A tryptophan on a beta strand is the most distinctive residue of our site, which belongs to a penicillin-binding C-terminal domain-containing protein from unclassified Elusimicrobiota. The structures and outcomes we discuss are computed: plausible predictions that no experiment has checked.

Here is the target: MSKIAERLAVEKTTHINIAYPIEGEIVSSPHYTFQIGTAPEAMRVAVSIDGGEWQPCREALGLWWHDWQDYQPGRHQIQVRIEKERGRMEISPIRRFLVQF

We start from this 79-residue minibinder: QEEEEIKELLKKFSEFGIKVIFDEKTGYYKFFDKNGNFILALSRENLIRLFREEKTDEEDRLAETILLEIFKRHLKKQQ

A model of the two together, with the target as the first chain:
């Protein structure tokens, strides 16, 4: 059994894909919707905006969505948390983007 | 057949001032409001699933409601 293959399999099976915003995206609208993809085993998904409390996402079309508004211009970040079977949690790296209006 | 459905859907979005750009590298259709602001992106499969006339289950009806609310929110700012 190859431990390298096991590690690559884990690394290749990204459980959290922050589709939007992309890294460094410039947001110019007064409303934005975060768009997150996950592996099928995700049971619940939440987002933390600028280090804030975890807020739930809604599931639709096999994706997860969170509407965001009333934000200020400047640098922003999000992290995504998924809940899997048996209460296991996974948290994404920070995704950074910019609001400019 | 599906290509014609997509064509008709994109034409309808254009009539409402929503610009749709197909990104060949990702396979996603990106939707922008009339001011050029990004709204959301959908795969070809999800675009057809979202806007086909006949919904086959409650998950698809709920998804339609959710996604249309997102579009509607962006369209309101275009007043």
């Amino acid at each position: 059994m190859s431990k390298i293959a096991e590690r690559l399999a884990v690394e290749k099976t990204t459980h959290i894909n922050i589709a939007y915003p992309i890294e460094g995206e410039i947001v110019s609208s007064p409303h934005y919707t975060f768009q997150i993809g996950t592996a099928p085993e995700a049971m619940r998904v939440a987002v933390s905006i600028d280090g804030g409390e975890w807020q739930p996402c809604r599931e639709a079309l096999g994706l997860w969505w969170h509407d965001w508004q009333d934000y200020q211009p400047g640098r922003h970040q999000i992290q995504v948390r998924i809940e899997k079977e048996r209460g296991r949690m996974e948290i994404s790296p920070i995704r950074r983007f910019l609001v400019q209006f | 057949q599906e290509e014609e459905e997509i064509k008709e859907l994109l034409k309808k979005f254009s009539e409402f001032g929503i610009k749709v750009i197909f990104d060949e590298k990702t396979g996603y259709y990106k939707f922008f409001d009339k001011n050029g602001n990004f709204i959301l992106a959908l795969s070809r499969e999800n675009l057809i699933r979202l806007f086909r006339e006949e919904k086959t289950d409650e998950e698809d009806r709920l998804a339609e409601t959710i996604l249309l609310e997102i579009f509607k929110r962006h369209l309101k700012k275009q007043q």

Mutations always refer to the binder, and each variant builds on the best design so far, the incumbent.

## Strands and third helix

One would expect K30->M/A41->L/L67->M to bind far more weakly than the starting design. No reliable pose emerges. Originally, binder K30 and A41 lie against target Y20, A41's backbone hydrogen-bonds to target Q35, and binder L67 touches target L61 and W65. Leucine might crowd that backbone bond, but any of the three could be responsible.

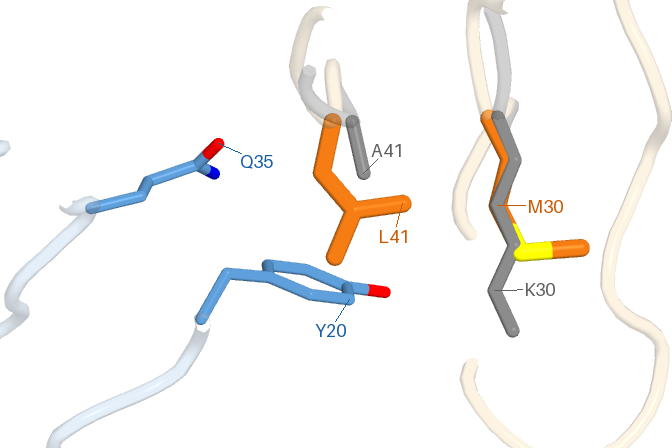
A41->L and K30->M near target Y20 and Q35, overlaid on the earlier pose, with old side chains gray, new ones orange and target residues blue. The close-ups each come from a single predicted structure, whose polar contacts are dashed; the discussion ignores those that don't recur across predictions.

## Two shorter side chains

I66->V/E69->D is predicted to bind far more tightly, and becomes the incumbent. Valine still meets target R58 and A60, and aspartate keeps the salt bridge to R58, despite nearing the target's negative D67. Binder H74 gains contact with target Y32 and a hydrogen bond to T33, while binder K77 reaches target H31. Together, the shorter side chains may let the third helix settle better.

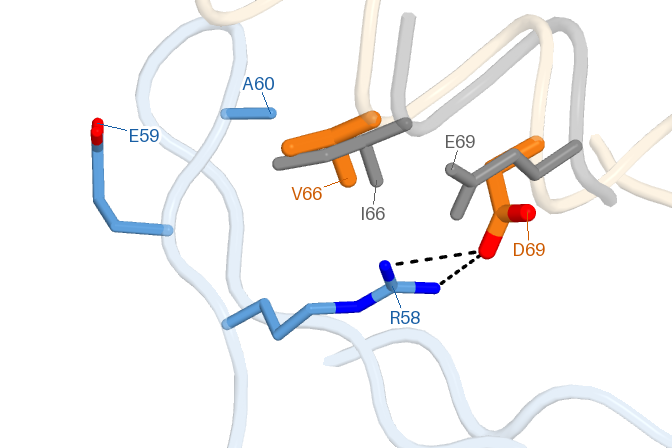
I66->V and E69->D beside target R58, E59 and A60.

## Positions 41 and 77

The predicted effect of A41->L/K77->D is strongly negative. The model cannot confidently place the binder, whose A41 had met target Y20 and Q35, and K77 target H31. Both variants with leucine at 41 fare badly, suggesting limited room, though neither isolates it.

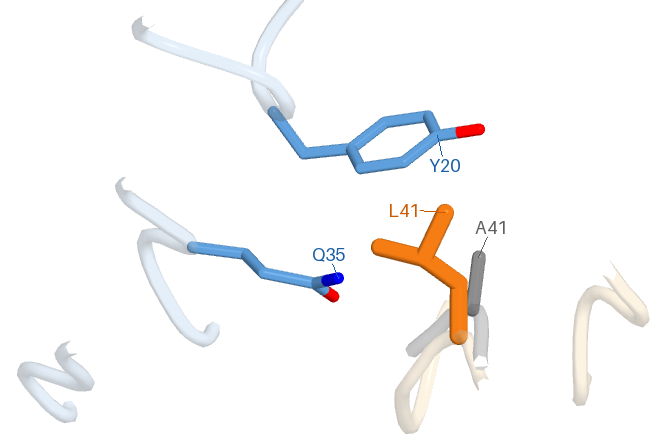
A41->L near target Y20 and Q35, overlaid on the earlier pose.

## Arginine to lysine

With R73->K, the binder's modelled hold is essentially unchanged, so arginine stays. Lysine keeps the contact with target H31 and the salt bridge to D67, and still sits near the like-charged R58. Binder K30 loses target Y20, at little apparent cost.

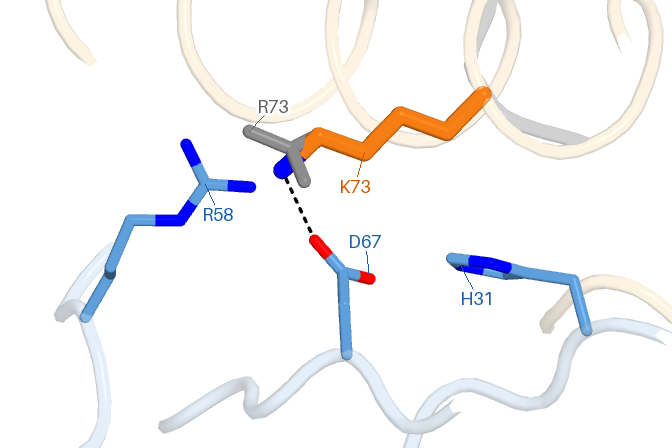
R73->K among target H31, R58 and D67.

## Facing the tryptophan

We would expect L42->Y to bind much more weakly than the incumbent, and no dependable pose appears. Leucine on the binder's third strand rests against target W65. Tyrosine's larger ring and polar hydroxyl probably fit poorly there.

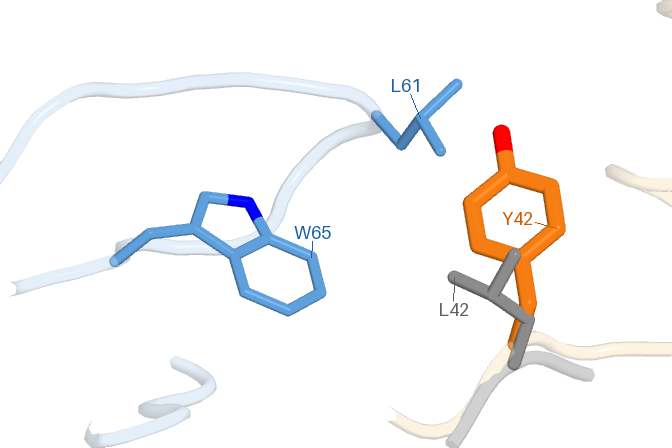
L42->Y near target L61 and W65, overlaid on the earlier pose.

## The helix end

K77->A binds more tightly in the prediction, and we carry it forward. Alanine touches target H31 just as lysine did, so contacts don't explain the gain. Its strong helix preference may contribute.

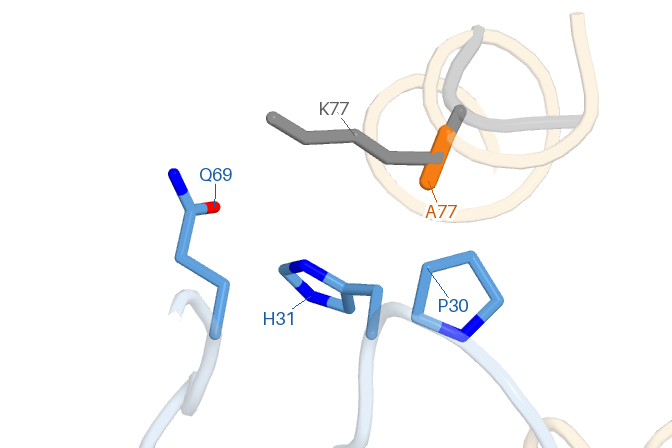
K77->A beside target P30, H31 and Q69.

## A serine and two tyrosines

The computed effect of N37->S/A63->Y/H74->Y is strongly negative, leaving no trustworthy pose. Binder N37 had touched target S29, A63 nestled against target A60 and L61, and H74 met target H31, Y32 and T33. Crowding at 63 or losing the histidine's hydrogen bond could each matter.

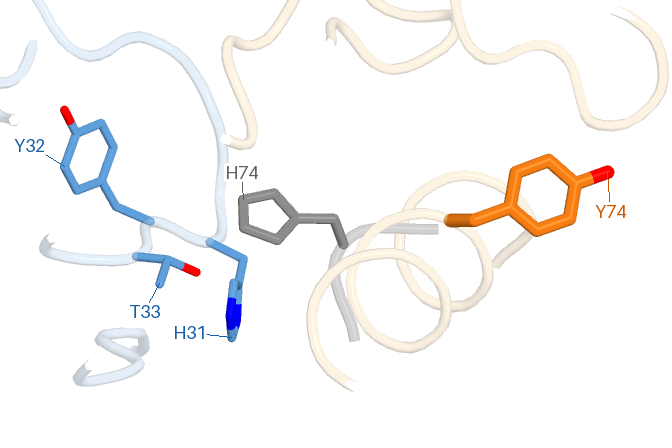
H74->Y near target H31, Y32 and T33, overlaid on the earlier pose.

## The second helix

With R49->M, the predicted hold is far weaker, and the binder's placement becomes uncertain. Arginine had leaned on target L61. Methionine ought to suit a leucine neighbor, so that contact offers no explanation. Perhaps this position needs a polar tip.

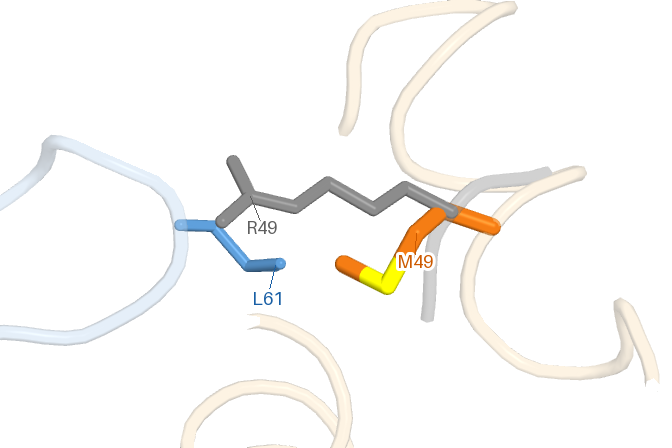
R49->M near target L61, overlaid on the earlier pose.

## One loop, two helices

One would expect N37->F/R49->Q/L67->I to bind more tightly, and it becomes the incumbent. Where asparagine touched only target S29, phenylalanine spreads across S28, S29 and P30. Glutamine keeps target L61, and isoleucine adds target A60 to L61 and W65. Binder L42 also reaches L61, and A77 moves from target H31 to P30.

Broader packing seems to outweigh two costs: binder R73 loses its salt bridge to target D67, and binder E59 approaches the target's own E59. No single mutation can claim the credit.

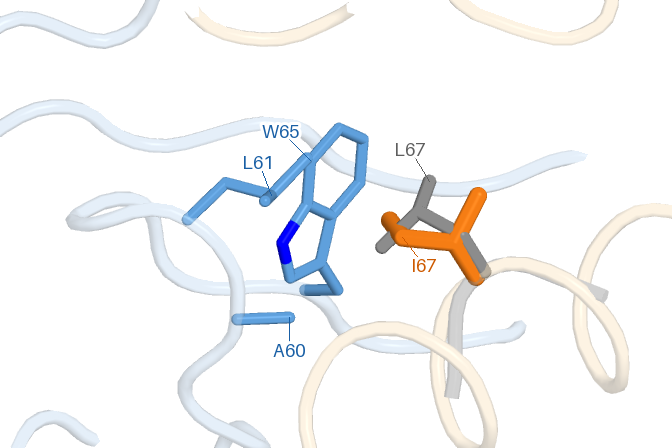
L67->I against target A60, L61 and W65.

## Valine to alanine

V66->A is predicted to bind less tightly than the incumbent. Valine packs against target R58 and A60, which alanine only grazes. Binder R73 regains its salt bridge to target D67, but that apparently cannot replace the packing.

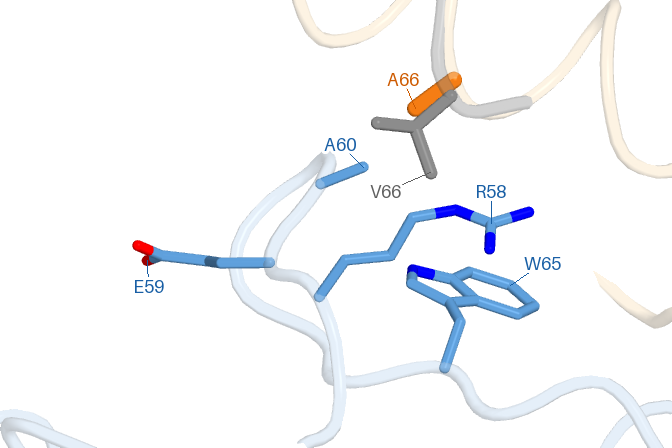
V66->A beside target R58, E59, A60 and W65.

## Around the third strand

The modelled effect of L40->N/S43->T is strongly negative. The pose shifts, and position 40 trades leucine's contact with target W65 for a faint brush with Y20 and Q35. Binder L42 loses target L61, and I67 loses target A60. Position 43 makes no lasting contact either way, so suspicion falls on the polar asparagine.

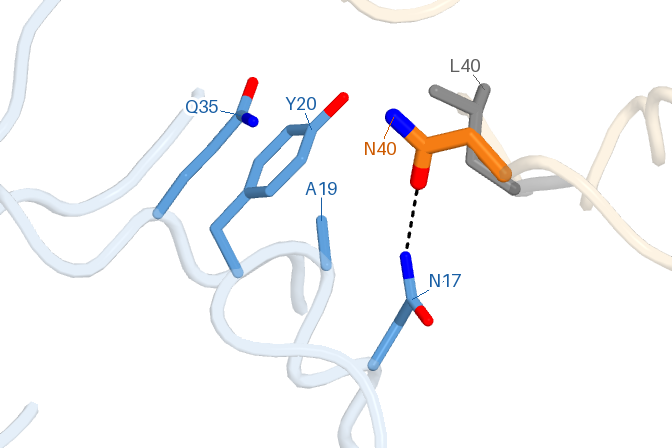
L40->N near target N17, A19, Y20 and Q35, with the old binder overlaid on the new pose.

## Positions 40 and 73

In L40->N/R73->K, the computed hold is far weaker, with no credible pose. Binder L40 had covered target W65, and R73 touched target H31 and D67. Since lysine was tolerated earlier, losing the leucine is the likelier cause.

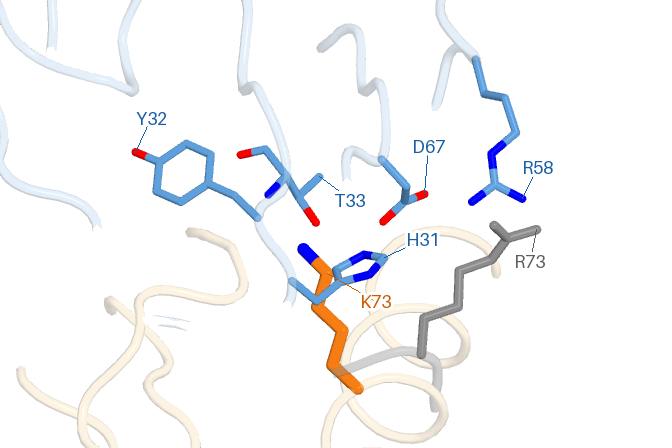
R73->K near target H31, Y32, T33, R58 and D67, overlaid on the earlier pose.

## Away from the interface

We would expect E5->M/F31->S to bind about as tightly as the incumbent, which stays. Neither position, in the binder's first helix and second strand, touches the target consistently before or after.

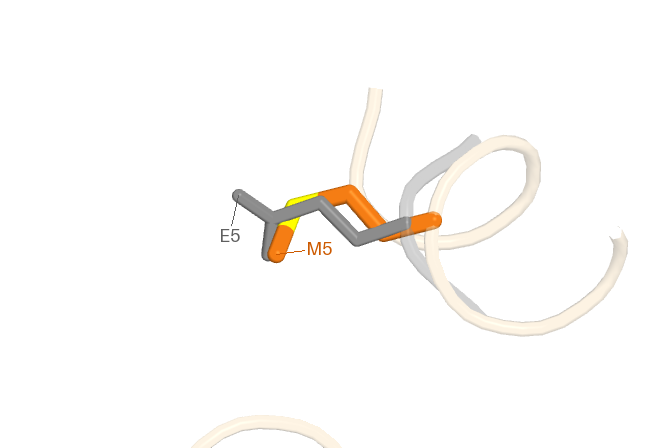
E5->M, with no target residue close enough to draw.

## Positions 18, 40 and 78

I18->V/L40->N/Q78->E binds less tightly in the model. Asparagine leaves target W65 and hydrogen-bonds to Q35 and the backbone of T33. Position 78 nearly loses target P30, while 18 stays off the interface. Elsewhere, binder Y28 reaches target Y20, R73 bridges to target D67 and H74 bonds to target H31's backbone, but L42 loses target L61 and R73 loses H31. The new polar bonds seemingly fail to repay the lost packing.

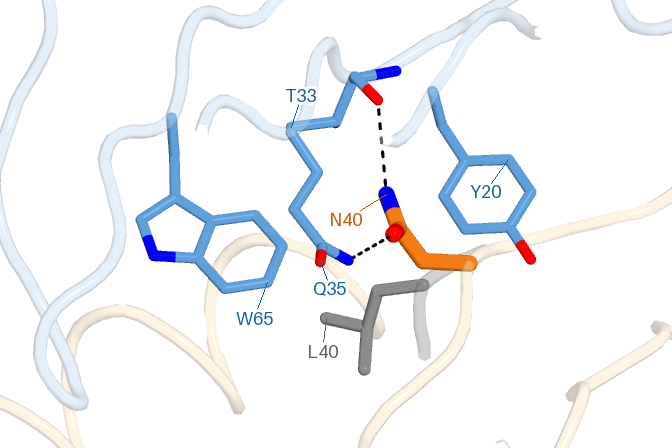
L40->N among target Y20, T33, Q35 and W65.

## Positions 28, 40 and 73

The predicted effect of Y28->L/L40->N/R73->K is strongly negative, and no convincing pose forms. Binder Y28 had no stable target contact, whereas L40 met target W65 and R73 met H31 and D67. Asparagine at 40 is again the common thread, though always in company.

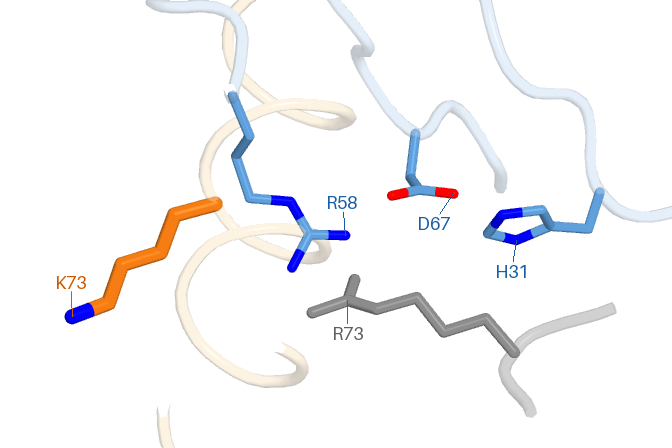
R73->K near target H31, R58 and D67, overlaid on the earlier pose.

## Position 73 alone

With R73->K alone, the expected hold is about the same, and we keep arginine. Lysine retains target H31 and restores the salt bridge to D67, while remaining near the positive R58. This points to the accompanying mutations as the source of the earlier losses.

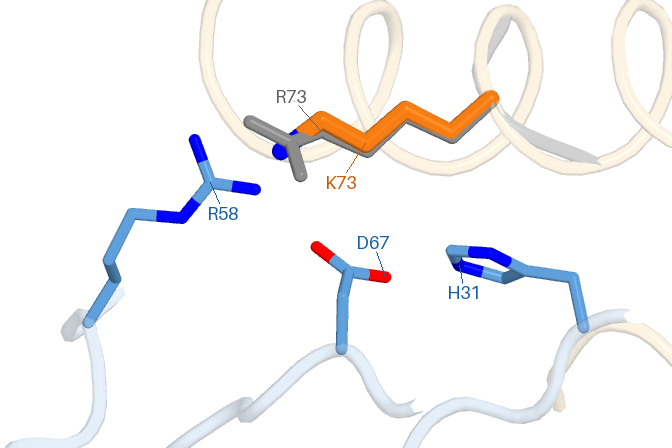
R73->K beside target H31, R58 and D67.

## A longer amide

One would expect N46->Q to bind about as tightly as the incumbent, so asparagine stays. Both touch target L61 from the binder's second helix, and glutamine adds a hydrogen bond to its backbone. That bond may merely replace one with water.

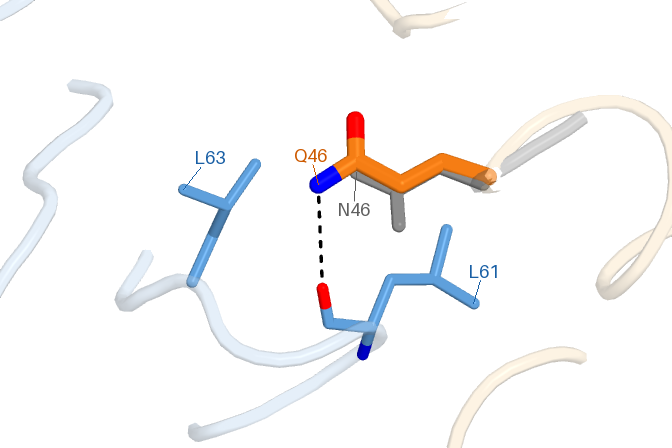
N46->Q beside target L61 and L63.

## Three nonpolar positions

F38->V/L50->D/V66->I is predicted to bind far less tightly, and has no reliable pose. Binder F38 had packed against target Y20, L50 against L61, and V66 against R58 and A60. Putting a charge beside L61 looks costly, but the other mutations may share the blame.

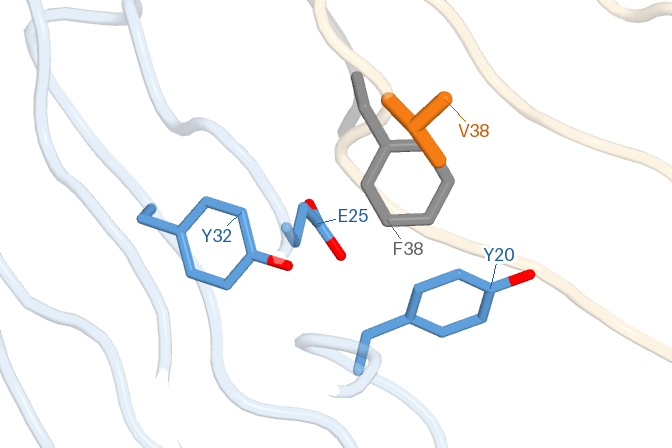
F38->V near target Y20, E25 and Y32, overlaid on the earlier pose.

## A hydroxyl and an amide

The computed effect of F38->Y/D69->N is strongly negative. Position 38 leaves target Y20 for Y32, hydrogen-bonding to Q35 and, through its backbone, to S29. Binder D23 and T26 now bond to Y20. However, neutral N69 loses the salt bridge to target R58, binder L42 loses target L61, and I67 loses target A60. Again, extra hydrogen bonds appear insufficient.

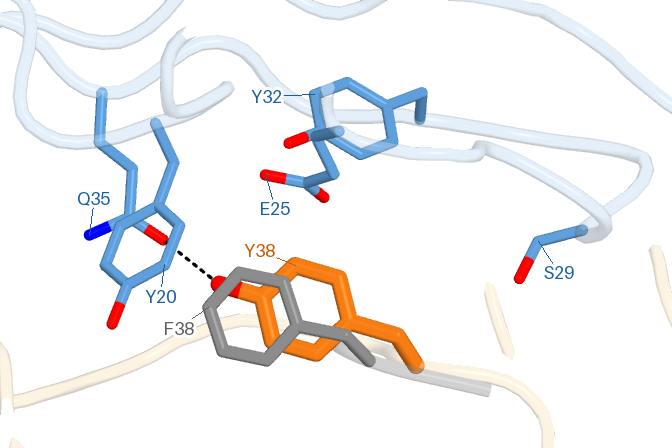
F38->Y among target Y20, E25, S29, Y32 and Q35.

## What the target wants

The best design carries N37->F/R49->Q/I66->V/L67->I/E69->D/K77->A, with a confidently modelled interface and far better predicted binding than the start.

Its sequence is: QEEEEIKELLKKFSEFGIKVIFDEKTGYYKFFDKNGFFILALSRENLIQLFREEKTDEEDRLAETVILDIFKRHLKAQQ

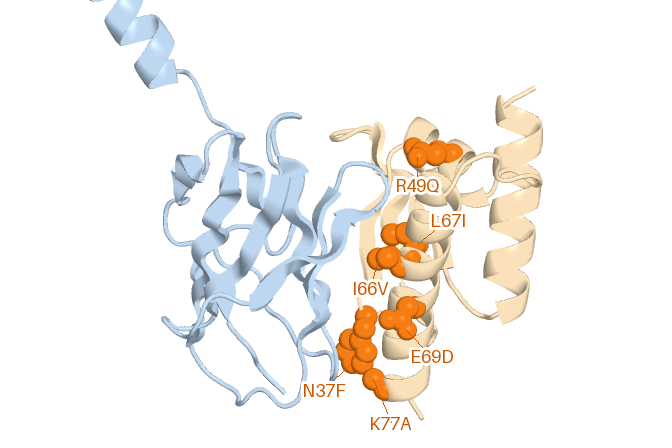
The final complex, with the target pale blue, the binder pale orange and side chains that differ from the start as orange spheres.

The predictions favor a nonpolar core over target A60, L61 and W65, supplied by binder L40, L42, L50, a small A63, I67 and I70. Beside target R58, they favor valine at binder position 66 and aspartate at 69. Binder A41 and F38 cover target Y20, F37 spans the target's S28 to P30 loop, and H74 bonds to target T33, though none of these is tested alone. Alanine suits binder position 77, arginine or lysine suits 73, either amide suits 46, and 49 seems to prefer a polar tip.

The same predictions argue against tyrosine at 42, methionine at 49 and alanine at 66, and less directly against bulk at 41 or 63 and asparagine at 40. Above all, they discourage trading the packing around target W65 and L61 for extra hydrogen bonds.